The starting design is a 121-residue nanobody aimed at a bacterial transcriptional regulator of the XRE family, and the model cannot settle on how it sits against that target. All structures and binding effects described here are computed, and none has been measured.

Target: MHLQSGETLRALMKQRGFSMARMGRYAGVSQSFIHRLCTGEKRSCKPRTAEHIAEALDVPVSLLFVLKESPTRGRNVHGSSTRKGSAA

Starting nanobody: QVQLVESGGGLVQAGGSLRLSCAASGFLSDNYIMHWYRQAPGKEREWVAAILVLINSPHYADSVKGRFTISRDNAKNTVYLQMNSLKPEDTAVYYCNVRQRYSGGRRYSYWGQGTQVTVSA

Computed backbone of the complex, before any changes:
Amino acid sequence: MHLQSGETLRALMKQRGFSMARMGRYAGVSQSFIHRLCTGEKRSCKPRTAEHIAEALDVPVSLLFVLKESPTRGRNVHGSSTRKGSAA
Amino acid sequence: QVQLVESGGGLVQAGGSLRLSCAASGFLSDNYIMHWYRQAPGKEREWVAAILVLINSPHYADSVKGRFTISRDNAKNTVYLQMNSLKPEDTAVYYCNVRQRYSGGRRYSYWGQGTQVTVSA
């Protein structure tokens, strides 16, 4: 998941009364990680982390994050499970 | 306690436009978030757009980016959703929703009754 705007994240955290330490604890990451998201030094996180951040801020995930496709690595989308048929 | 009233829904042909309004009354903090959601028959409620009033920052679902514009009247607690290039897939009941948090940690979520938008071919 890719963060659309670190400024939006920072503003939402301020608006909702979340410190960086509190958000880190809620989302299961360090406060430094949250800080880097807010400054734009870090722009990606795991989908589960994105879900927890959005849940804490009580907003839809798609308000803060977009799915950045990896090169199909998270899913073997050749439905035939090339994974099973070939990699077995 | 907050009350929300949607208006501006109706029947429109594909390619047409509608402007929805959500008027809020009651106590609102300076930092609320106004959302638009929609629910088509037989489908789950879907987030459409939001505006973060503190920083006047609009956000959209991918399905409506470039076609819908959310805005706020700074002088009143009214949020608009301008819907252009409407498609039959946009047919739904549209709801506005306010989410805000008060001191003491409790989150409050308020919903309007909804306004029907029907887009015909």

Residues are numbered sequentially along each chain, without an antibody numbering scheme. They belong to the nanobody unless identified as the target's. Each mutant is built on, and compared with, the best design so far, called the working design.

The first mutant is p.Arg101Gln in CDR3, where the arginine has no contacts that can be assigned. Predicted binding is stronger, and this becomes the working design. Gln101 lies lightly against the target's Arg16, so removing a positive charge near another probably helps the nanobody settle.

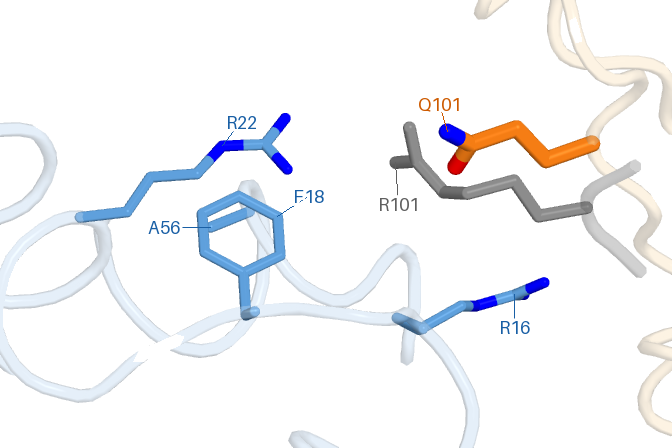
The p.Arg101Gln site with target Arg16, Phe18, Arg22 and Ala56; close-ups show the old side chain in gray, the new one in orange and target residues in blue. In every panel, a dashed line is a polar contact in that particular model; the description keeps to bonds found in a majority of the models.

In CDR2, p.Leu54Asn + p.His59Pro replaces a leucine that rests on and makes a backbone hydrogen bond to target Gln15, and a histidine that hydrogen-bonds to target Thr8. The pair comes out ahead in the prediction and is kept. The nanobody shifts: Asn54 has no lasting contact, Pro59 meets target Leu63, and Asn31 trades a backbone bond for side-chain hydrogen bonds to target Gln15 and Arg16. Proline's nonpolar ring plausibly suits the leucine, though either mutation could be responsible.

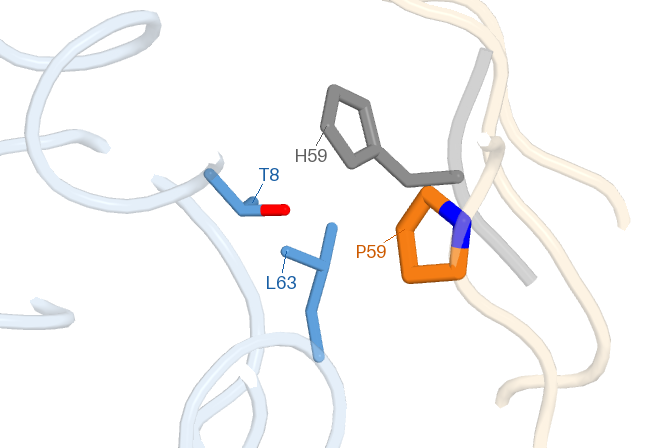
The p.His59Pro site with target Thr8 and Leu63.

Next, p.Val53Pro changes a CDR2 residue that only grazes target Gln15. It is predicted to be harmless but no help, so valine stays. Proline grazes the same residue. Asn31 loses its new hydrogen bonds, which suggests they are dispensable.

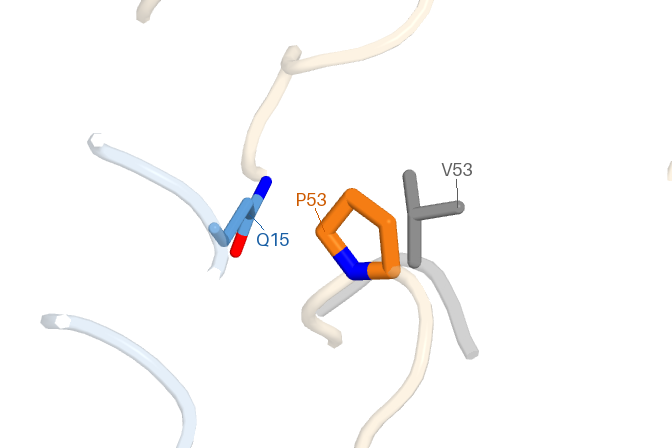
The p.Val53Pro site beside target Gln15, with the old binder laid onto the new pose.

The mutant p.Val53Ile + p.Pro58Leu + p.Pro59His + p.Arg99Lys alters the light contact at Val53, the unengaged Pro58, the Pro59 contact with target Leu63, and a salt bridge from CDR3's Arg99 to target Asp58. The result is a predicted loss. Ile53 and Leu58 hold nothing steadily, His59 touches target Thr8 and Leu63, and Lys99 reaches target Asp58 without a salt bridge. Losing that polar link, or the stiffness of the prolines, may be the cost.

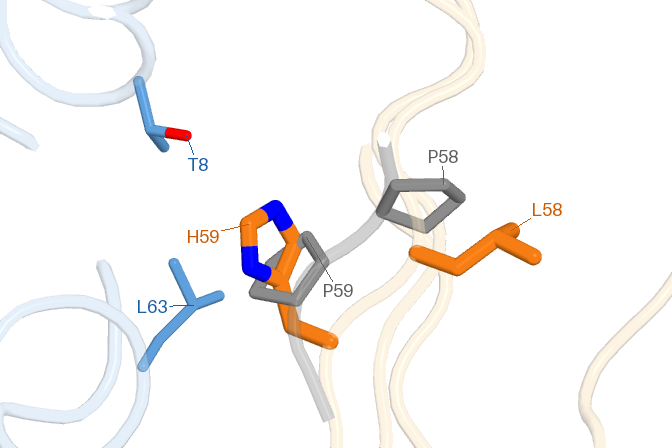
The p.Pro59His and p.Pro58Leu sites with target Thr8 and Leu63.

In p.Ile33Ala + p.Ile55Val + p.Arg107Thr, CDR1's Ile33 starts out against target Leu12 and Arg16, and CDR2's Ile55 against target Thr8 and Ala11. Arg107, in CDR3, lies on target Asp58 and hydrogen-bonds to the backbone of target Glu55 and Ala56. Predicted binding is much weaker, and the model can no longer place the nanobody reliably. Every replacement is smaller, so contact is probably lost in all three loops at once.

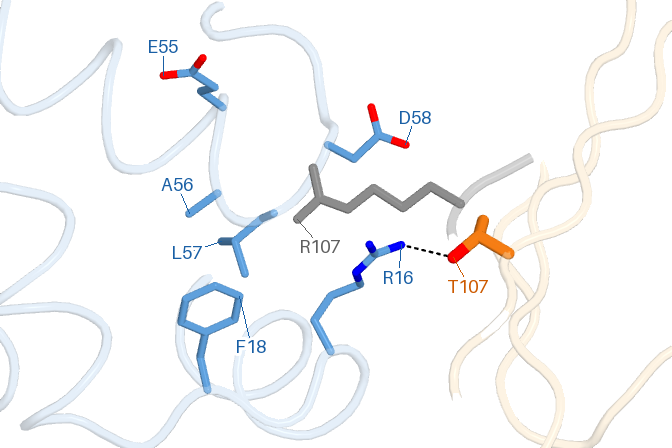
The p.Arg107Thr site with target Arg16, Phe18, Glu55, Ala56, Leu57 and Asp58.

The combination p.Tyr32Phe + p.Ala50Glu + p.Arg107Ser changes the same arginine, a tyrosine whose backbone bonds to target Gln15, and an alanine just within reach of target Leu63. It falls far behind in the prediction, with no dependable placement. Serine lacks arginine's reach, and glutamate would bring a charge up to a hydrophobic residue; either could do the damage.

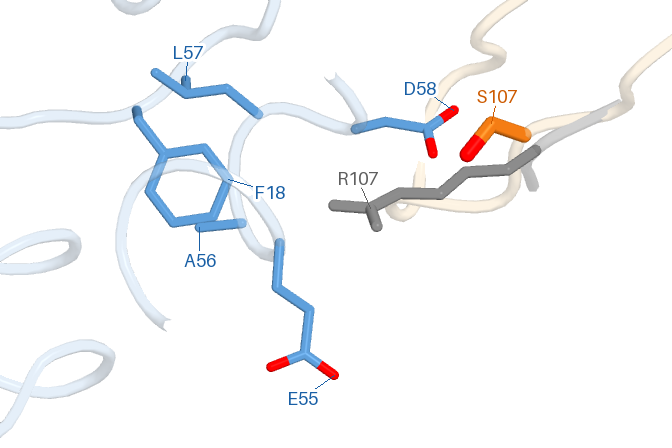
The p.Arg107Ser variant laid onto the earlier pose, with target Phe18, Glu55, Ala56, Leu57 and Asp58.

With p.Ala50Arg + p.Pro59Ile + p.Arg99Ser + p.Arg107Trp, both residues facing target Leu63 change, as do both arginines at target Asp58. This mutant is far less likely to bind, by the model, and its position is uncertain. The acidic residue loses its positive partners, while Arg50 may crowd a spot that accommodates alanine.

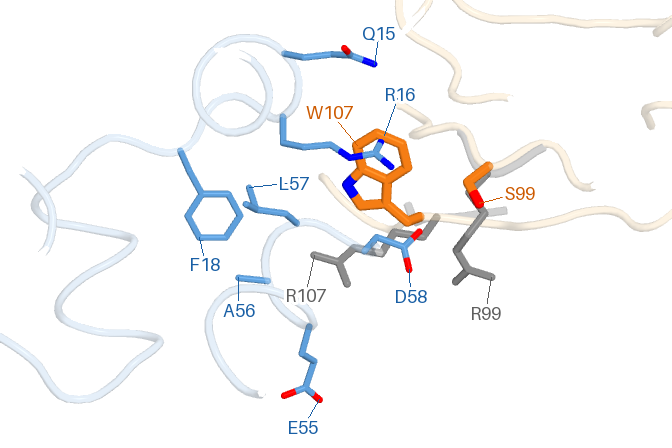
The p.Arg107Trp and p.Arg99Ser sites laid onto the earlier pose, with target Gln15, Arg16, Phe18, Glu55, Ala56, Leu57 and Asp58.

The single mutation p.Gln101Ser shortens the side chain that brushes target Arg16. Predicted binding is about the same, and glutamine is retained. Ser101 hydrogen-bonds to that arginine, while Asn31 gives up side-chain bonds to it and to target Gln15. Either neutral polar residue seems acceptable at 101.

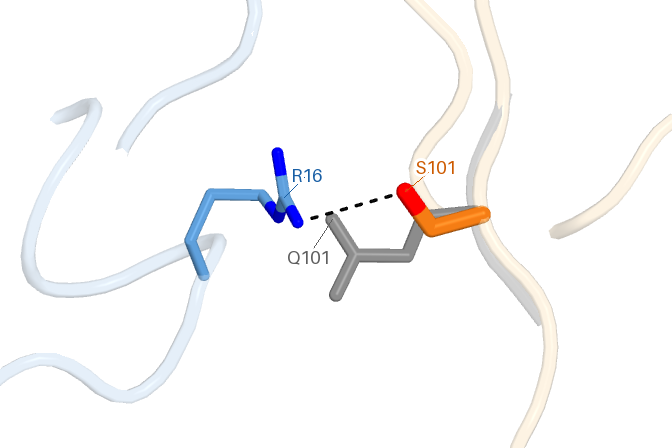
The p.Gln101Ser site beside target Arg16, with the old binder laid onto the new pose.

In p.Asn31His + p.Pro59Trp, the outgoing asparagine is hydrogen-bonded to target Gln15 and Arg16 through side-chain and backbone atoms, and the proline rests on target Leu63. A large predicted loss follows, with no clear docking arrangement. The bulkier rings may not fit these close contacts.

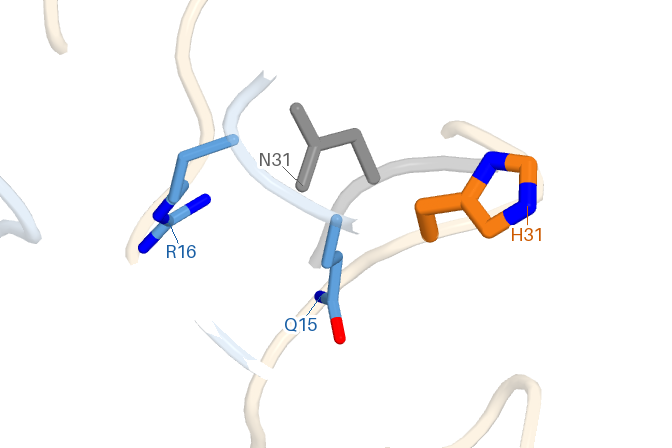
The p.Asn31His variant laid onto the earlier pose, with target Gln15 and Arg16.

The mutant p.Pro58Ile + p.Arg99Asp + p.Gln101Lys changes the unengaged proline, the salt bridge to target Asp58 and the glancing contact with target Arg16. It is predicted to be harmful. Ile58 remains unengaged, and Asp99 hardly reaches the target's Asp58. Lys101 takes over the salt bridge but sits near target Arg16. Like charges at both positions probably outweigh that bridge and the contacts gained in CDR2.

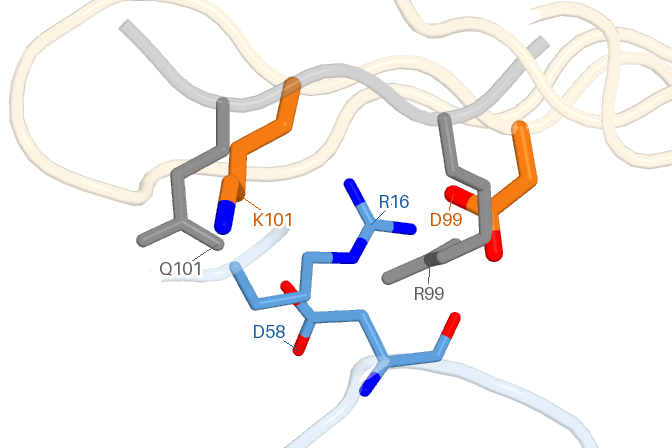
The p.Gln101Lys and p.Arg99Asp sites with target Arg16 and Asp58.

Another mutant, p.Asn31Trp + p.His35Met + p.Pro59Phe, replaces the hydrogen-bonding Asn31, a CDR1 histidine lying on target Pro60, and the proline at target Leu63. Predicted binding weakens. The nanobody moves, leaving Trp31 without a steady partner and Phe59 against target Thr8, while Met35 keeps the histidine's contact. New hydrogen bonds from Tyr32 and Gln101 apparently do not make up for what is lost at 31 and 59.

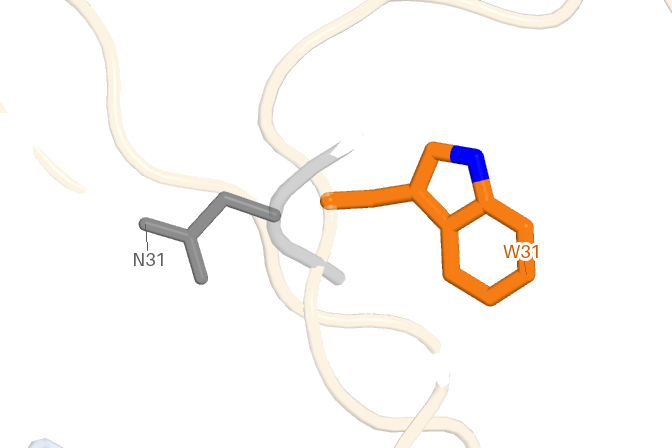
The p.Asn31Trp site, with the old binder laid onto the new pose and no target residue close enough to draw.

In p.Tyr32Leu + p.Leu52Asp + p.Arg99Leu + p.Arg107Trp, the old residues supply the backbone bond to target Gln15, a CDR2 contact with target Leu12, and the arginine contacts at target Asp58. The mutant comes out far behind in the prediction and cannot be placed with confidence. A likely reason is mismatched chemistry: a charge faces the target's leucine, and hydrophobic groups face its aspartate.

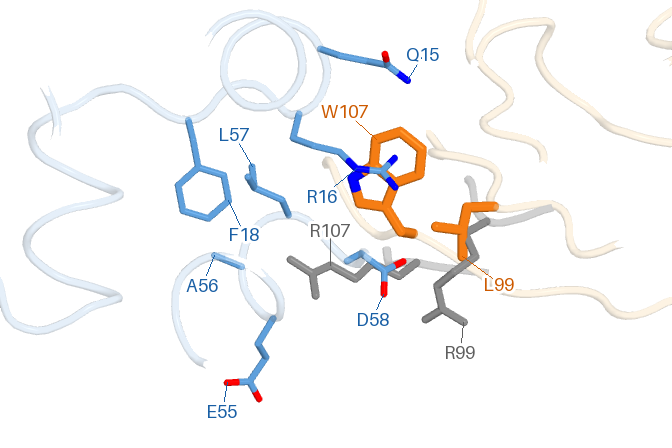
The p.Arg107Trp and p.Arg99Leu sites laid onto the earlier pose, with target Gln15, Arg16, Phe18, Glu55, Ala56, Leu57 and Asp58.

Within CDR3, p.Arg99Gln + p.Ser103Pro alters the salt bridge to target Asp58 and a serine with no regular partner. This is predicted to be helpful and becomes the working design. Gln99 hydrogen-bonds to both the side chain and the backbone of target Asp58, so a positive charge is not required at 99. Pro103 stays off the target but may stiffen the loop. The predicted gain comes despite Asn31 and Arg107 losing hydrogen bonds, and Arg107 nearing target Arg16.

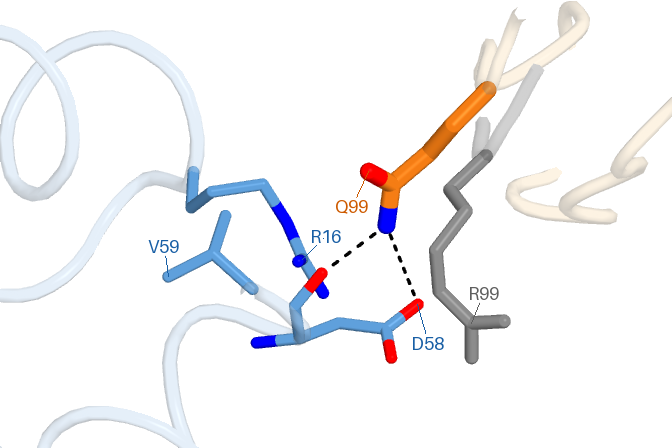
The p.Arg99Gln site with target Arg16, Asp58 and Val59.

The mutant p.Tyr32Trp + p.Ser57Lys + p.Gln100Leu changes a serine that skims target Thr8, along with Tyr32 and Gln100, neither of which now holds the target steadily. Predicted binding strengthens, and all three are carried forward. The Trp32 backbone bonds to target Gln15, and Asn31 regains hydrogen bonds there, although Ile55 leaves target Ala11. Lys57 still only skims target Thr8, and Leu100 makes no lasting contact. Better seating of CDR1 may explain the result.

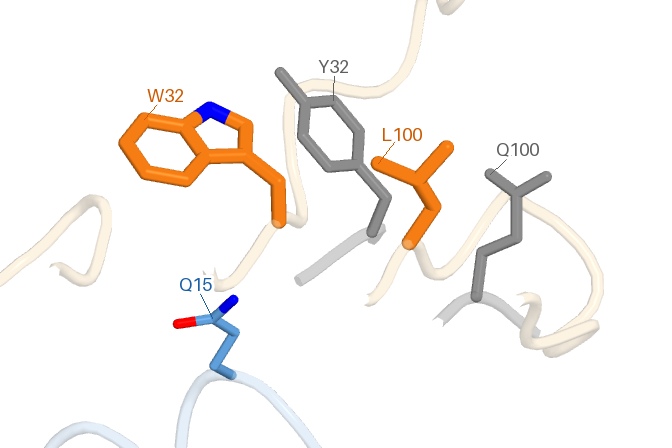
The p.Tyr32Trp and p.Gln100Leu sites with target Gln15.

In p.Leu28Thr + p.Val53Ile + p.Asn54Asp + p.Gly104Ser, only Val53 has a consistent contact beforehand, a faint one with target Gln15. The set gives a predicted gain and is adopted. Ile53 lies more fully against that glutamine, while the other three remain unengaged. Its extra carbon may help, but Ile53 made no steady contact in an earlier, losing mutant, so any benefit probably depends on its neighbours.

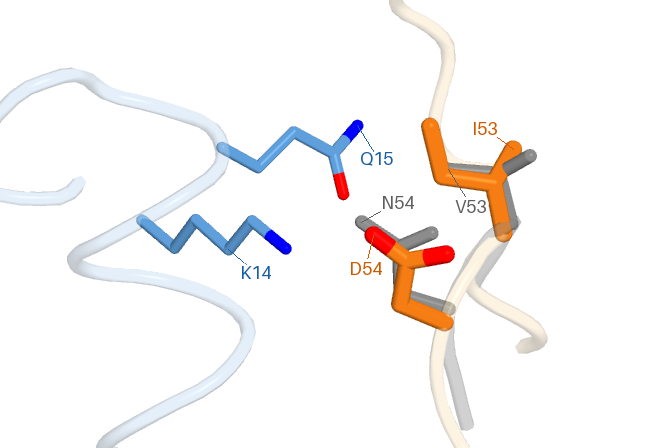
The p.Val53Ile and p.Asn54Asp sites with target Lys14 and Gln15.

The mutation p.Leu52Val shortens the side chain resting on target Leu12. It is less likely to bind, by the model, so leucine stays. Val52 still touches target Leu12, but Ile53 loses its hold on target Gln15. The shorter, beta-branched residue may seat this stretch of CDR2 less well.

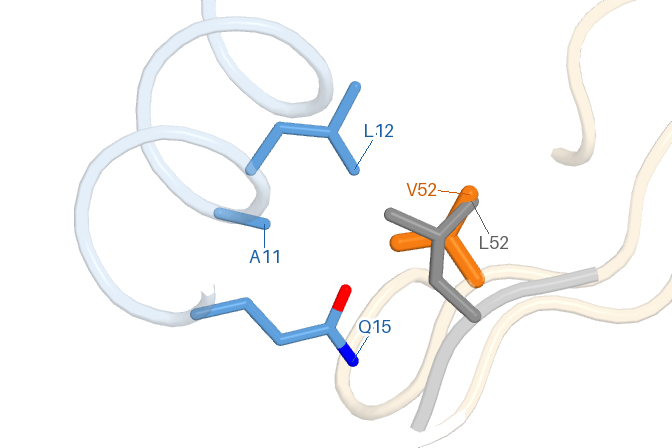
The p.Leu52Val site with target Ala11, Leu12 and Gln15.

The best design overall is the working design left by p.Leu28Thr + p.Val53Ile + p.Asn54Asp + p.Gly104Ser. Its predicted binding is far stronger than the start's, and its interface is modelled with confidence.

Final nanobody: QVQLVESGGGLVQAGGSLRLSCAASGFTSDNWIMHWYRQAPGKEREWVAAILIDINKPPYADSVKGRFTISRDNAKNTVYLQMNSLKPEDTAVYYCNVQLQYPSGRRYSYWGQGTQVTVSA

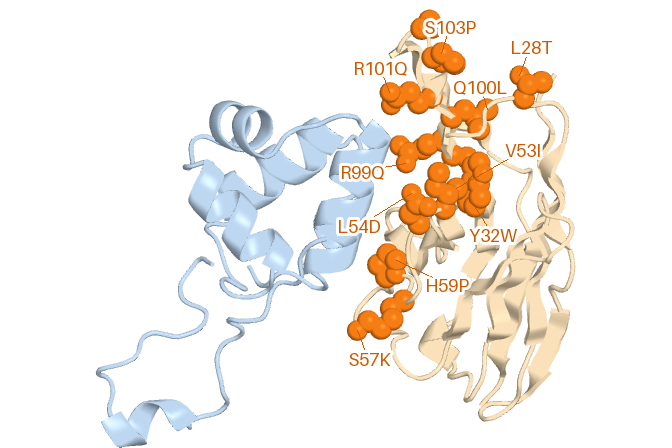
The whole final complex, with the target pale blue, the binder pale orange and side chains that differ from the start as orange spheres.

The predictions favor nonpolar side chains over the target's helical leucines: Ile33 and full-length Leu52 on target Leu12, and compact Ala50 and Pro59 on target Leu63. The framework extends this surface, with Tyr37 on target Pro60 and Trp47 on target Pro60, Ser62 and Leu63, while Lys65 and the Tyr60 backbone hydrogen-bond to target Gln4.

Around that patch, the model favors hydrogen bonds to target Gln15 from Asn31 and the Trp32 backbone, with Ile53 alongside. Target Asp58 is served by a hydrogen bond from Gln99 and a salt bridge from Arg107. Every mutant lacking Arg107 suffers a large predicted loss, although none changes it alone.

The predictions argue against a positive charge at 101, near target Arg16, and against valine at 52. On the less certain evidence of combined mutations, they also disfavor charges at 50 or 52, an acidic or hydrophobic residue at 99, and aromatic rings at 31 or 59.